# Fitting a minibinder to a Stenotrophomonas DUF6984 protein

The chemical problem at this site is that acidic side chains sit close to exposed aromatic ones. A binder has to cover the rings without burying carboxylates that then have no partner. The target is a DUF6984 domain-containing protein from Stenotrophomonas, and the binder is a helical miniprotein of 74 residues.

Target sequence: MSDESRLHDHECRRFLDPEEKGLVTVLIDKAGQLNLPTGWLDRVQVIPLDDGGMGSLRFLPLMKRERRMGRQAAEVCFVDDDGVGVIVTLNLDEDDFPFELDVWKTNFQPLVHGLKVP

Starting binder: PEEEARRLSEEMREKGIDEEFVDAFERVFRVAVERGKPEAAEQFLSVMGFLLSRPAGSPRKLEAALEFMRELVQ

Folding the sequences together gives this model.
């Protein structure tokens, strides 16, 4: 969803790709004690955030509801192929369900390789 | 670009961001324009706009973005 006519969030939703699933799995494991429905990882949809190609995602709830950001649950780091560090954070909503995958390449440039599972 | 920079400065002030930071943001934007770096200026505004659009909790990223862009426009 990169053209201007498709910047509306409901038209940009998609499932996680395999590398995203791997990374989210690591973060969920590191966070511990999240009560996610069975199969959540395969069923959740995401909206890519317009962050300049760093790969941040908004997680959509399985059932539509109002949500607000709560707490940071976990973070991991990797080094992109250009040698720049990338910090990936799993943020939860106030009900402790995933809200956001925050991908921060520290020089704010697009990822060269894409997400890596550390 | 100049209009977007003014809008972002106003948004920062409305959100209570420190005036010293807003002044520094405006100076870096002016340097990018003065040195004829329109791509750097556009990227800087895009990054700042994104960071400001997120829920609270991005002050470290705002500082990092300013520092990175200060070096980029040198």
């Amino acid at each position: 969803m990169s053209d201007e006519s498709r910047l509306h969030d409901h038209e940009c939703r998609r499932f996680l790709d395999p590398e995203e699933k791997g990374l989210v799995t690591v973060l969920i494991d590191k966070a511990g004690q999240l009560n996610l429905p069975t199969g959540w990882l395969d069923r959740v949809q995401v909206i890519p955030l317009d962050d300049g190609g760093m790969g941040s995602l908004r997680f959509l709830p399985l059932m539509k509801r109002e949500r607000r950001m709560g707490r940071q649950a976990a973070e991991v780091c990797f080094v992109d192929d250009d040698g720049v560090g990338v910090i990936v954070t799993l943020n939860l909503d106030e009900d402790d369900f995933p809200f956001e995958l925050d991908v921060w390449k520290t020089n704010f440039q697009p990822l060269v390789h894409g997400l890596k599972v550390p | 670009p100049e209009e977007e920079a003014r809008r972002l400065s106003e948004e920062m002030r409305e959100k209570g961001i420190d005036e010293e930071f807003v002044d520094a943001f405006e100076r870096v934007f002016r340097v990018a324009v003065e040195r004829g770096k329109p791509e750097a200026a556009e990227q800087f505004l895009s990054v700042m706009g994104f960071l400001l659009s997120r829920p609270a909790g991005s002050p470290r990223k705002l500082e990092a973005a300013l520092e990175f862009m200060r070096e980029l426009v040198q």

Nothing here is measured: all structures and binding effects are computational predictions. Each trial is built on and compared with the parent, meaning the best design so far. Edits are always made in the binder.

## Helix 3 and the loop after it

At the outset, the binder's helix 3 lies against the target's loops around Asp50 and Phe108. The binder loop that follows reaches the target's Glu100 and Asp102, and helix 4 covers the target's Trp104 and Phe108.

Trial 1 changes glutamine 43 to arginine. Per the model, this probably leaves recognition of the target intact. The glutamine hydrogen-bonds to the target's Gln109, whereas the arginine packs against that residue and bonds to the backbone of Phe108. This looks like an even trade, and the parent stays.

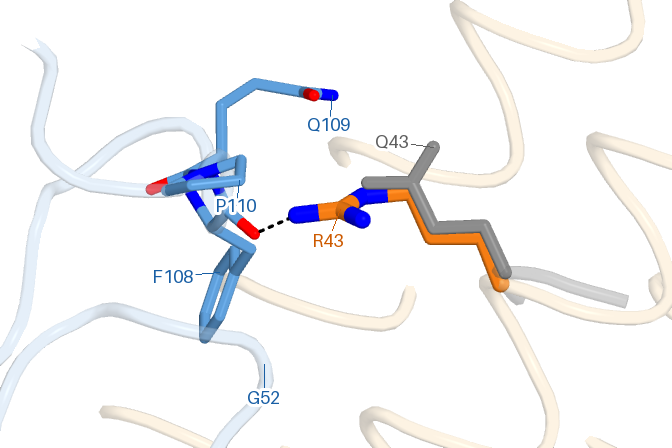
Glutamine 43 to arginine near the target's Gly52, Phe108, Gln109 and Pro110, with the old side chain gray, the new one orange and target residues blue. These views use one predicted model apiece and draw its polar contacts as dashes; a bond that most other predictions lack is treated as absent in the text.

Trial 2 combines arginine 54 to tyrosine with alanine 64 to tryptophan. Owing to these edits, the complex is predicted to weaken, so neither is kept. In the parent, Arg54 forms salt bridges with the target's Glu100 and Asp102, and Ala64 sits against its Trp104 and Phe108. The variant has no reliable pose. Lost charge pairing and crowding by the large indole are both plausible causes.

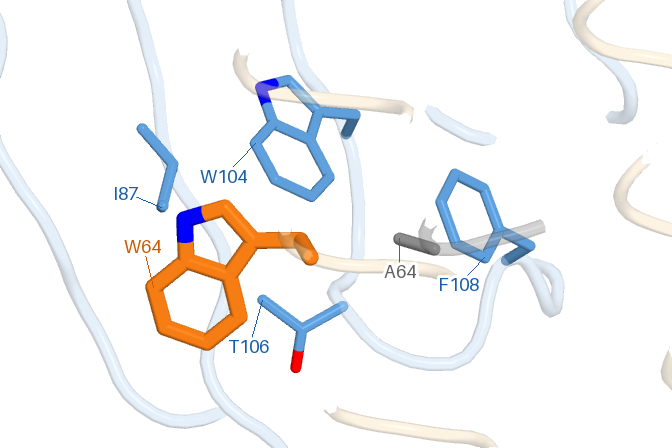
Alanine 64 to tryptophan, with the target's Ile87, Trp104, Thr106 and Phe108.

Trial 3 pairs phenylalanine 50 to leucine with arginine 54 to tyrosine. The computed binding call is a loss, and the pair is dropped. The parent's Phe50 rests on the target's Leu49, Asp50 and Asp51, but the variant cannot be placed with confidence. Tyr54 is common to this trial and the previous one, which casts suspicion on losing the arginine's charge without isolating it.

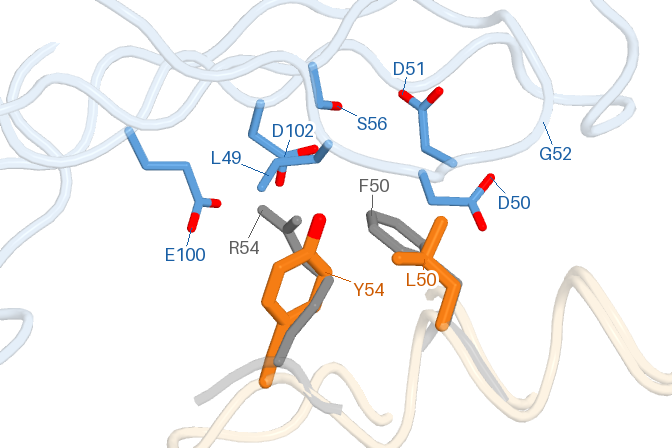
Arginine 54 to tyrosine and phenylalanine 50 to leucine, laid onto the parent's pose near the target's Leu49, Asp50, Asp51, Glu100 and Asp102.

## The aromatic side chains of helices 3 and 4

Trial 4 takes phenylalanine 68, in helix 4, to tryptophan. In terms of predicted binding, this is an improvement over the parent. The phenylalanine packs against the target's Asn107, and the tryptophan reaches Phe108 as well. Its broader ring presumably covers more of that exposed loop. Trp68 is carried forward.

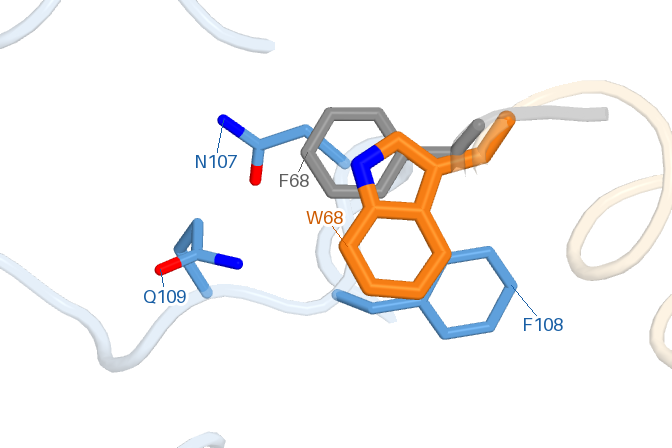
Phenylalanine 68 to tryptophan beside the target's Asn107, Phe108 and Gln109.

In trial 5, the binder is altered by phenylalanine 50 to tyrosine and valine 73 to isoleucine. Its modelled grip tightens, and both edits join the parent. Either ring at position 50 packs against the target's Asp50 and Asp51, while position 73 in helix 4 makes no lasting contact before or after. A hydroxyl may suit these polar surroundings, but the contacts do not explain the gain or say which edit supplies it.

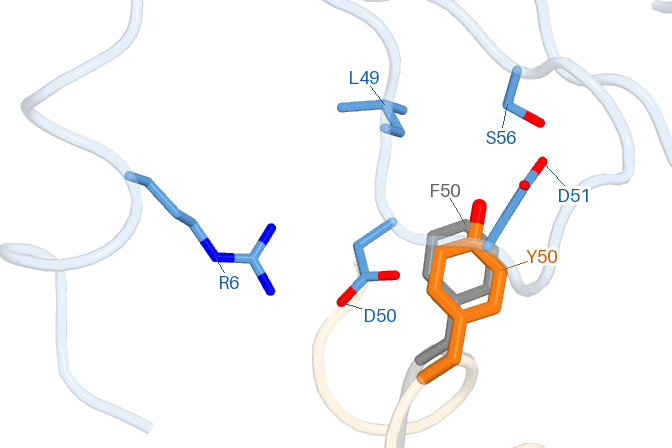
Phenylalanine 50 to tyrosine among the target's Arg6, Leu49, Asp50, Asp51 and Ser56.

## Around the connecting loop

Trial 6 makes serine 53 to threonine and arginine 60 to proline. The prediction is that the pair seems to hurt binding badly, so it is discarded. The parent's Ser53, at the end of helix 3, hydrogen-bonds to the target's Arg6, and Arg60, early in helix 4, lies against Trp104. No trustworthy pose emerges for the variant. Threonine keeps a hydroxyl, whereas proline removes a long charged side chain and restricts the backbone, making it the likelier cause.

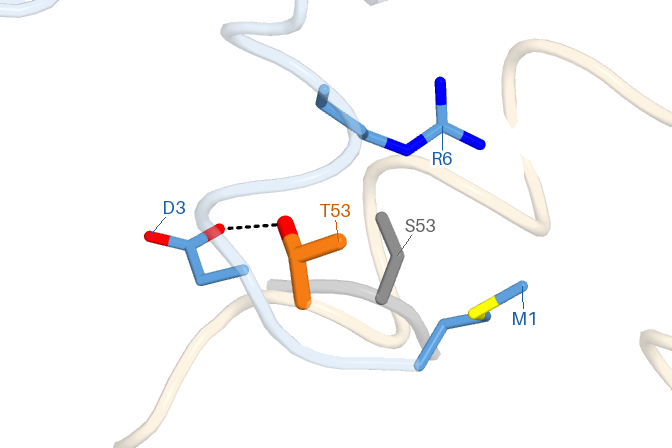
Serine 53 to threonine near the target's Met1, Asp3 and Arg6.

Trial 7 combines glutamine 43 to arginine with proline 55 to arginine. Per the model, this probably impairs recognition, and the parent stands. Arg43 replaces the hydrogen bond to the target's Gln109 with bonds to the backbone of Gly52 and Phe108, and packs against Gly52 and Pro110. Arg55 packs on the target's Met69 and bonds to its backbone, where proline only grazes Met69 and Arg58. These added contacts do not explain a loss; the binder's loop may depend on proline's rigidity.

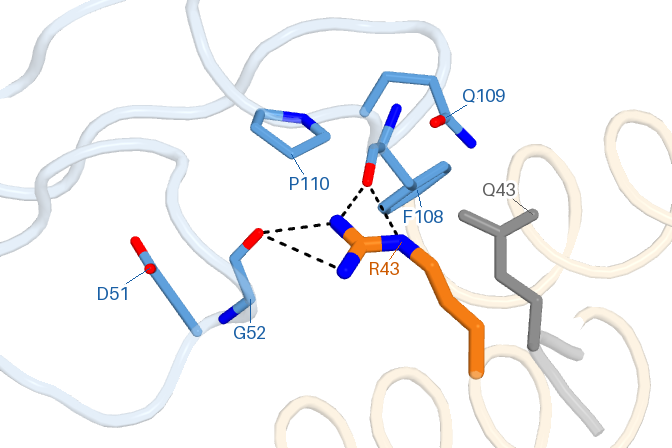
Glutamine 43 to arginine with the target's Asp51, Gly52, Phe108, Gln109 and Pro110.

Trial 8 introduces leucine 51 to arginine and arginine 54 to leucine. With these edits, the modelled complex weakens sharply, and both are rejected. In the parent, Leu51 packs against the target's Phe108, and Arg54 pairs with Glu100 despite the like charge of the target's Arg58 nearby. The variant's pose is uncertain. Putting a charge at a nonpolar contact while taking one from an acidic patch could hurt at either position.

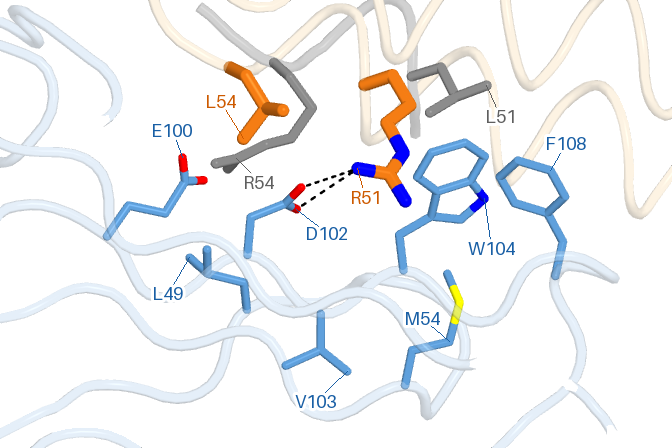
Arginine 54 to leucine and leucine 51 to arginine near the target's Met54, Glu100, Asp102, Trp104 and Phe108.

Trial 9 makes three edits in helix 3: glutamate 42 to arginine, leucine 51 to valine and serine 53 to threonine. The predicted binding call is a gain, and all three are kept. Position 42 has no steady contact either way, and Val51 retains the packing on the target's Phe108. Thr53 packs against the target's Arg6 in place of serine's hydrogen bond, while the binder's Trp68 loses touch with Phe108. The contacts offer no clear explanation, although a more positive binder might suit this acidic site.

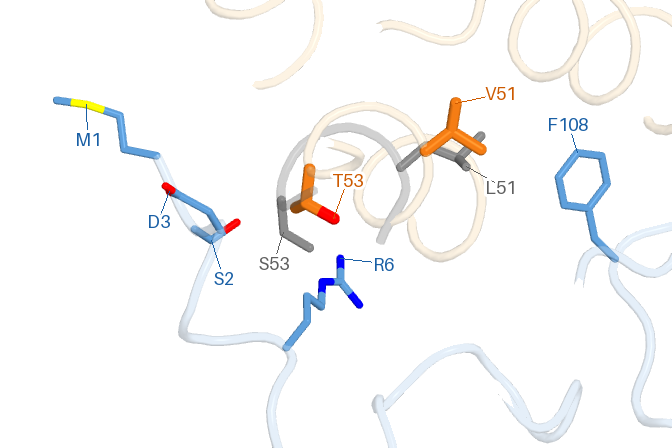
Serine 53 to threonine and leucine 51 to valine, with the target's Asp3, Arg6 and Phe108.

Trial 10 tests proline 55 to arginine alone. For predicted binding, it is a large step backward from the parent and is not retained. Proline packs against the target's Met69, whereas arginine merely brushes Met69, Gly70 and Arg71. The binder's Arg54 gains a salt bridge to Asp102, but Tyr50 loses contact with the target's Arg6. Since trial 7 also suffers despite closer contact with Met69, loop shape is a better guess than packing alone.

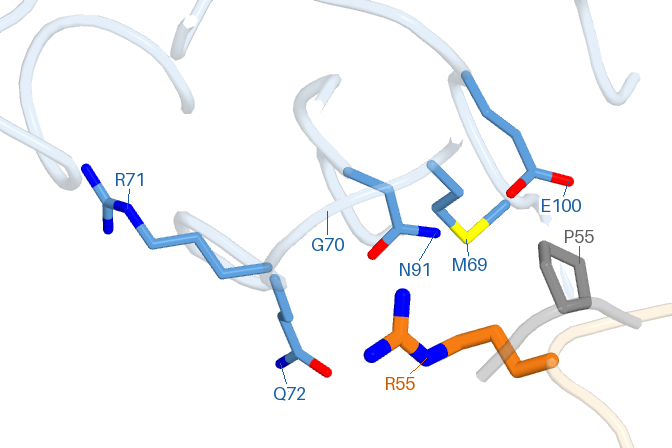
Proline 55 to arginine beside the target's Met69, Gly70, Arg71 and Gln72.

## The target's strands and flanking loops

In trial 11, the binder receives arginine 7 to alanine, glutamate 11 to isoleucine and lysine 61 to isoleucine. Its computed grip loosens greatly, so the parent stays. The first two positions, in helix 1, have little or no target contact. Lys61 in helix 4 pairs with the target's Asp102 and lies against Trp104; isoleucine packs on Ile87, Trp104 and Phe108 but cannot make the salt bridge. The binder's Arg54 picks up Asp102, while Arg60 and Ala64 lose Trp104. Extra nonpolar contact seems a poor substitute for lysine, though the helix 1 edits may also matter.

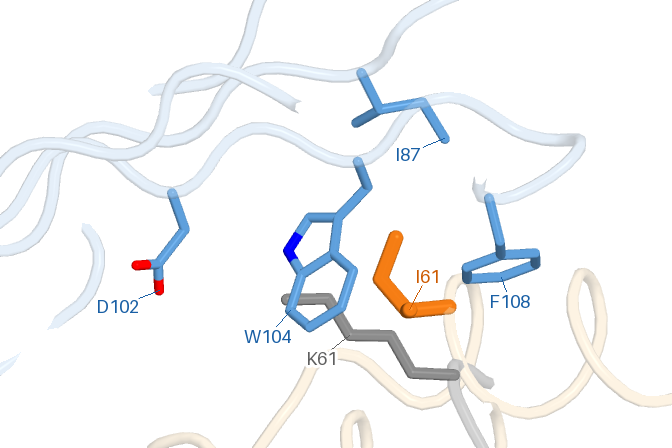
Lysine 61 to isoleucine among the target's Ile87, Asp102, Trp104 and Phe108.

Trial 12 brings glutamine 43 to glutamate, arginine 60 to methionine and lysine 61 to proline. In the model, the set seems to hurt binding severely, and it is dropped. The parent's Gln43 hardly reaches the target's Gln109, but Arg60 and Lys61 pair with Glu75 and Asp102 respectively, and both pack on Trp104. The variant has no dependable pose. Lost salt bridges, an added negative charge and proline in a helix could each contribute.

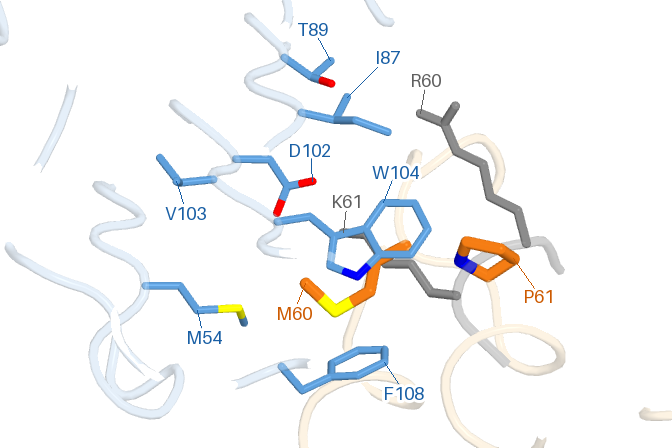
Arginine 60 to methionine and lysine 61 to proline, laid onto the parent's pose near the target's Ile87, Asp102, Trp104 and Phe108.

Trial 13 returns to glutamine 43 to arginine alone. Per the model, it probably enhances recognition, and this variant becomes the parent. Where glutamine only skims the target's Gln109, arginine hydrogen-bonds to the backbone of Gly52 and Phe108 and packs against Gly52, Gln109 and Pro110, spanning two target loops.

The pose also shifts. The binder's Ser46 now hydrogen-bonds to the target's Asp50, and Tyr50 bonds to Asp102 and packs on Met54. Contacts with the target's Arg6 disappear, as does Trp68's with Asn107. The same edit is neutral in trial 1, so its value apparently depends on the edits accumulated around it.

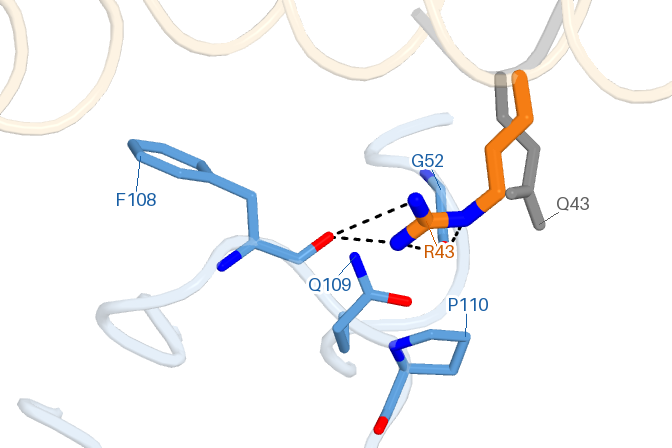
Glutamine 43 to arginine, with the old binder laid onto the new pose beside the target's Gly52, Phe108, Gln109 and Pro110.

Trial 14 combines methionine 12 to leucine, valine 51 to leucine and arginine 60 to proline. Owing to this combination, the complex is expected to weaken greatly, and none of it is kept. Position 12 in helix 1 stays out of steady contact, and Leu51 only grazes the target's Phe108, on which valine packs. Pro60 gives up both the salt bridge to Glu75 and the packing on Trp104, and the binder's Ala64 loses Trp104 too. Proline is again a suspect, but it is not isolated here.

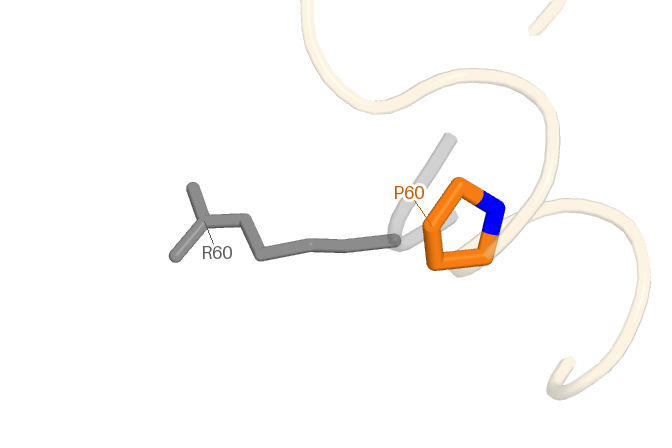
Arginine 60 to proline, with the old binder laid onto the new pose and no target residue close enough to draw.

Trial 15 makes arginine 60 to proline by itself. The computed binding call is a heavy loss, leaving the parent in place. The salt bridge to the target's Glu75 goes, and only a faint touch on Trp104 remains. The binder's Tyr50 stops packing on Asp102, though Trp68 gains a hydrogen bond to the backbone of Asn107. This edit alone could account for trials 6 and 14, whether through the missing arginine or the constrained backbone.

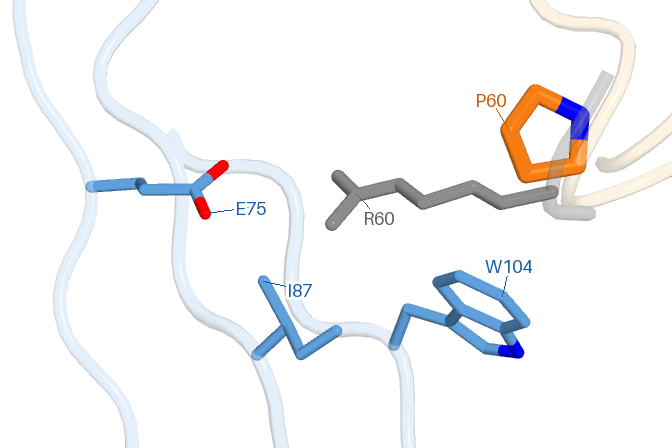
Arginine 60 to proline near the target's Glu75, Ile87 and Trp104.

Trial 16 takes arginine 43 to glutamine and tyrosine 50 to histidine. In terms of predicted binding, this is far behind the parent, and both edits are rejected. The parent's Arg43 ties together the target's Gly52 and Phe108 loops, while Tyr50 packs against Asp51, Met54 and Asp102 and hydrogen-bonds to the last. No convincing pose is found for the variant. Glutamine undoes the edit of trial 13, and histidine may be too short to reach Asp102, but their shares cannot be separated.

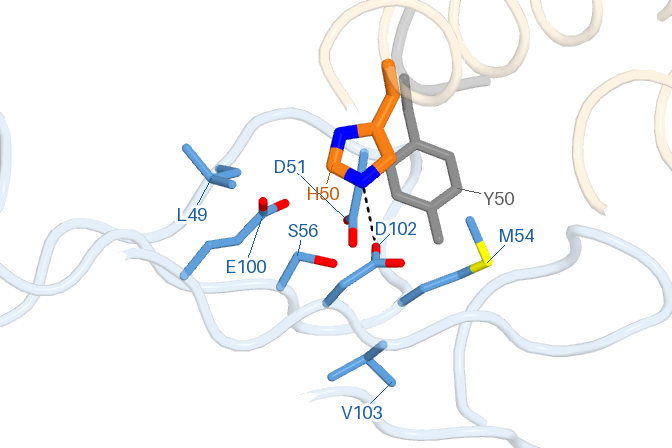
Tyrosine 50 to histidine near the target's Asp51, Met54, Glu100 and Asp102.

## What this target wants

The best design overall comes from trial 13. It carries Arg42, Arg43, Tyr50, Val51, Thr53, Trp68 and Ile73, and is predicted to bind far better than the start, with a confidently modelled interface.

Final binder: PEEEARRLSEEMREKGIDEEFVDAFERVFRVAVERGKPEAARRFLSVMGYVLTRPAGSPRKLEAALEWMRELIQ

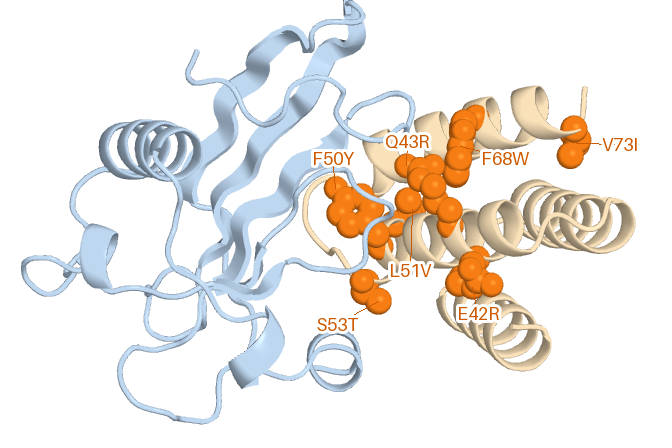
The final complex, with the target pale blue, the binder pale orange and side chains that differ from the start as orange spheres.

The predictions favor positive side chains facing the target's acids: the binder's Arg54 against Asp3 and Glu100, Arg60 against Glu75, and Lys61 against Asp102. Arg60 and Lys61 also lie against the target's Trp104, so their length probably matters along with their charge.

Around the target's Phe108, they favor compact nonpolar residues, namely the binder's Val47, Val51, Ala64 and Ala65, with the larger Trp68 alongside. On helix 3, Arg43 suits the backbone of the target's Gly52 and Phe108 once the other edits are present, while Ser46 and Tyr50 offer hydroxyls to its Asp50 and Asp102. The binder's Pro55 rests on the target's Met69.

The clearest things to avoid, according to the predictions, are proline at binder position 60 and arginine at 55, each damaging alone. Removing the charge at 54 or 61 also looks unfavorable, although those edits are only tested in combination.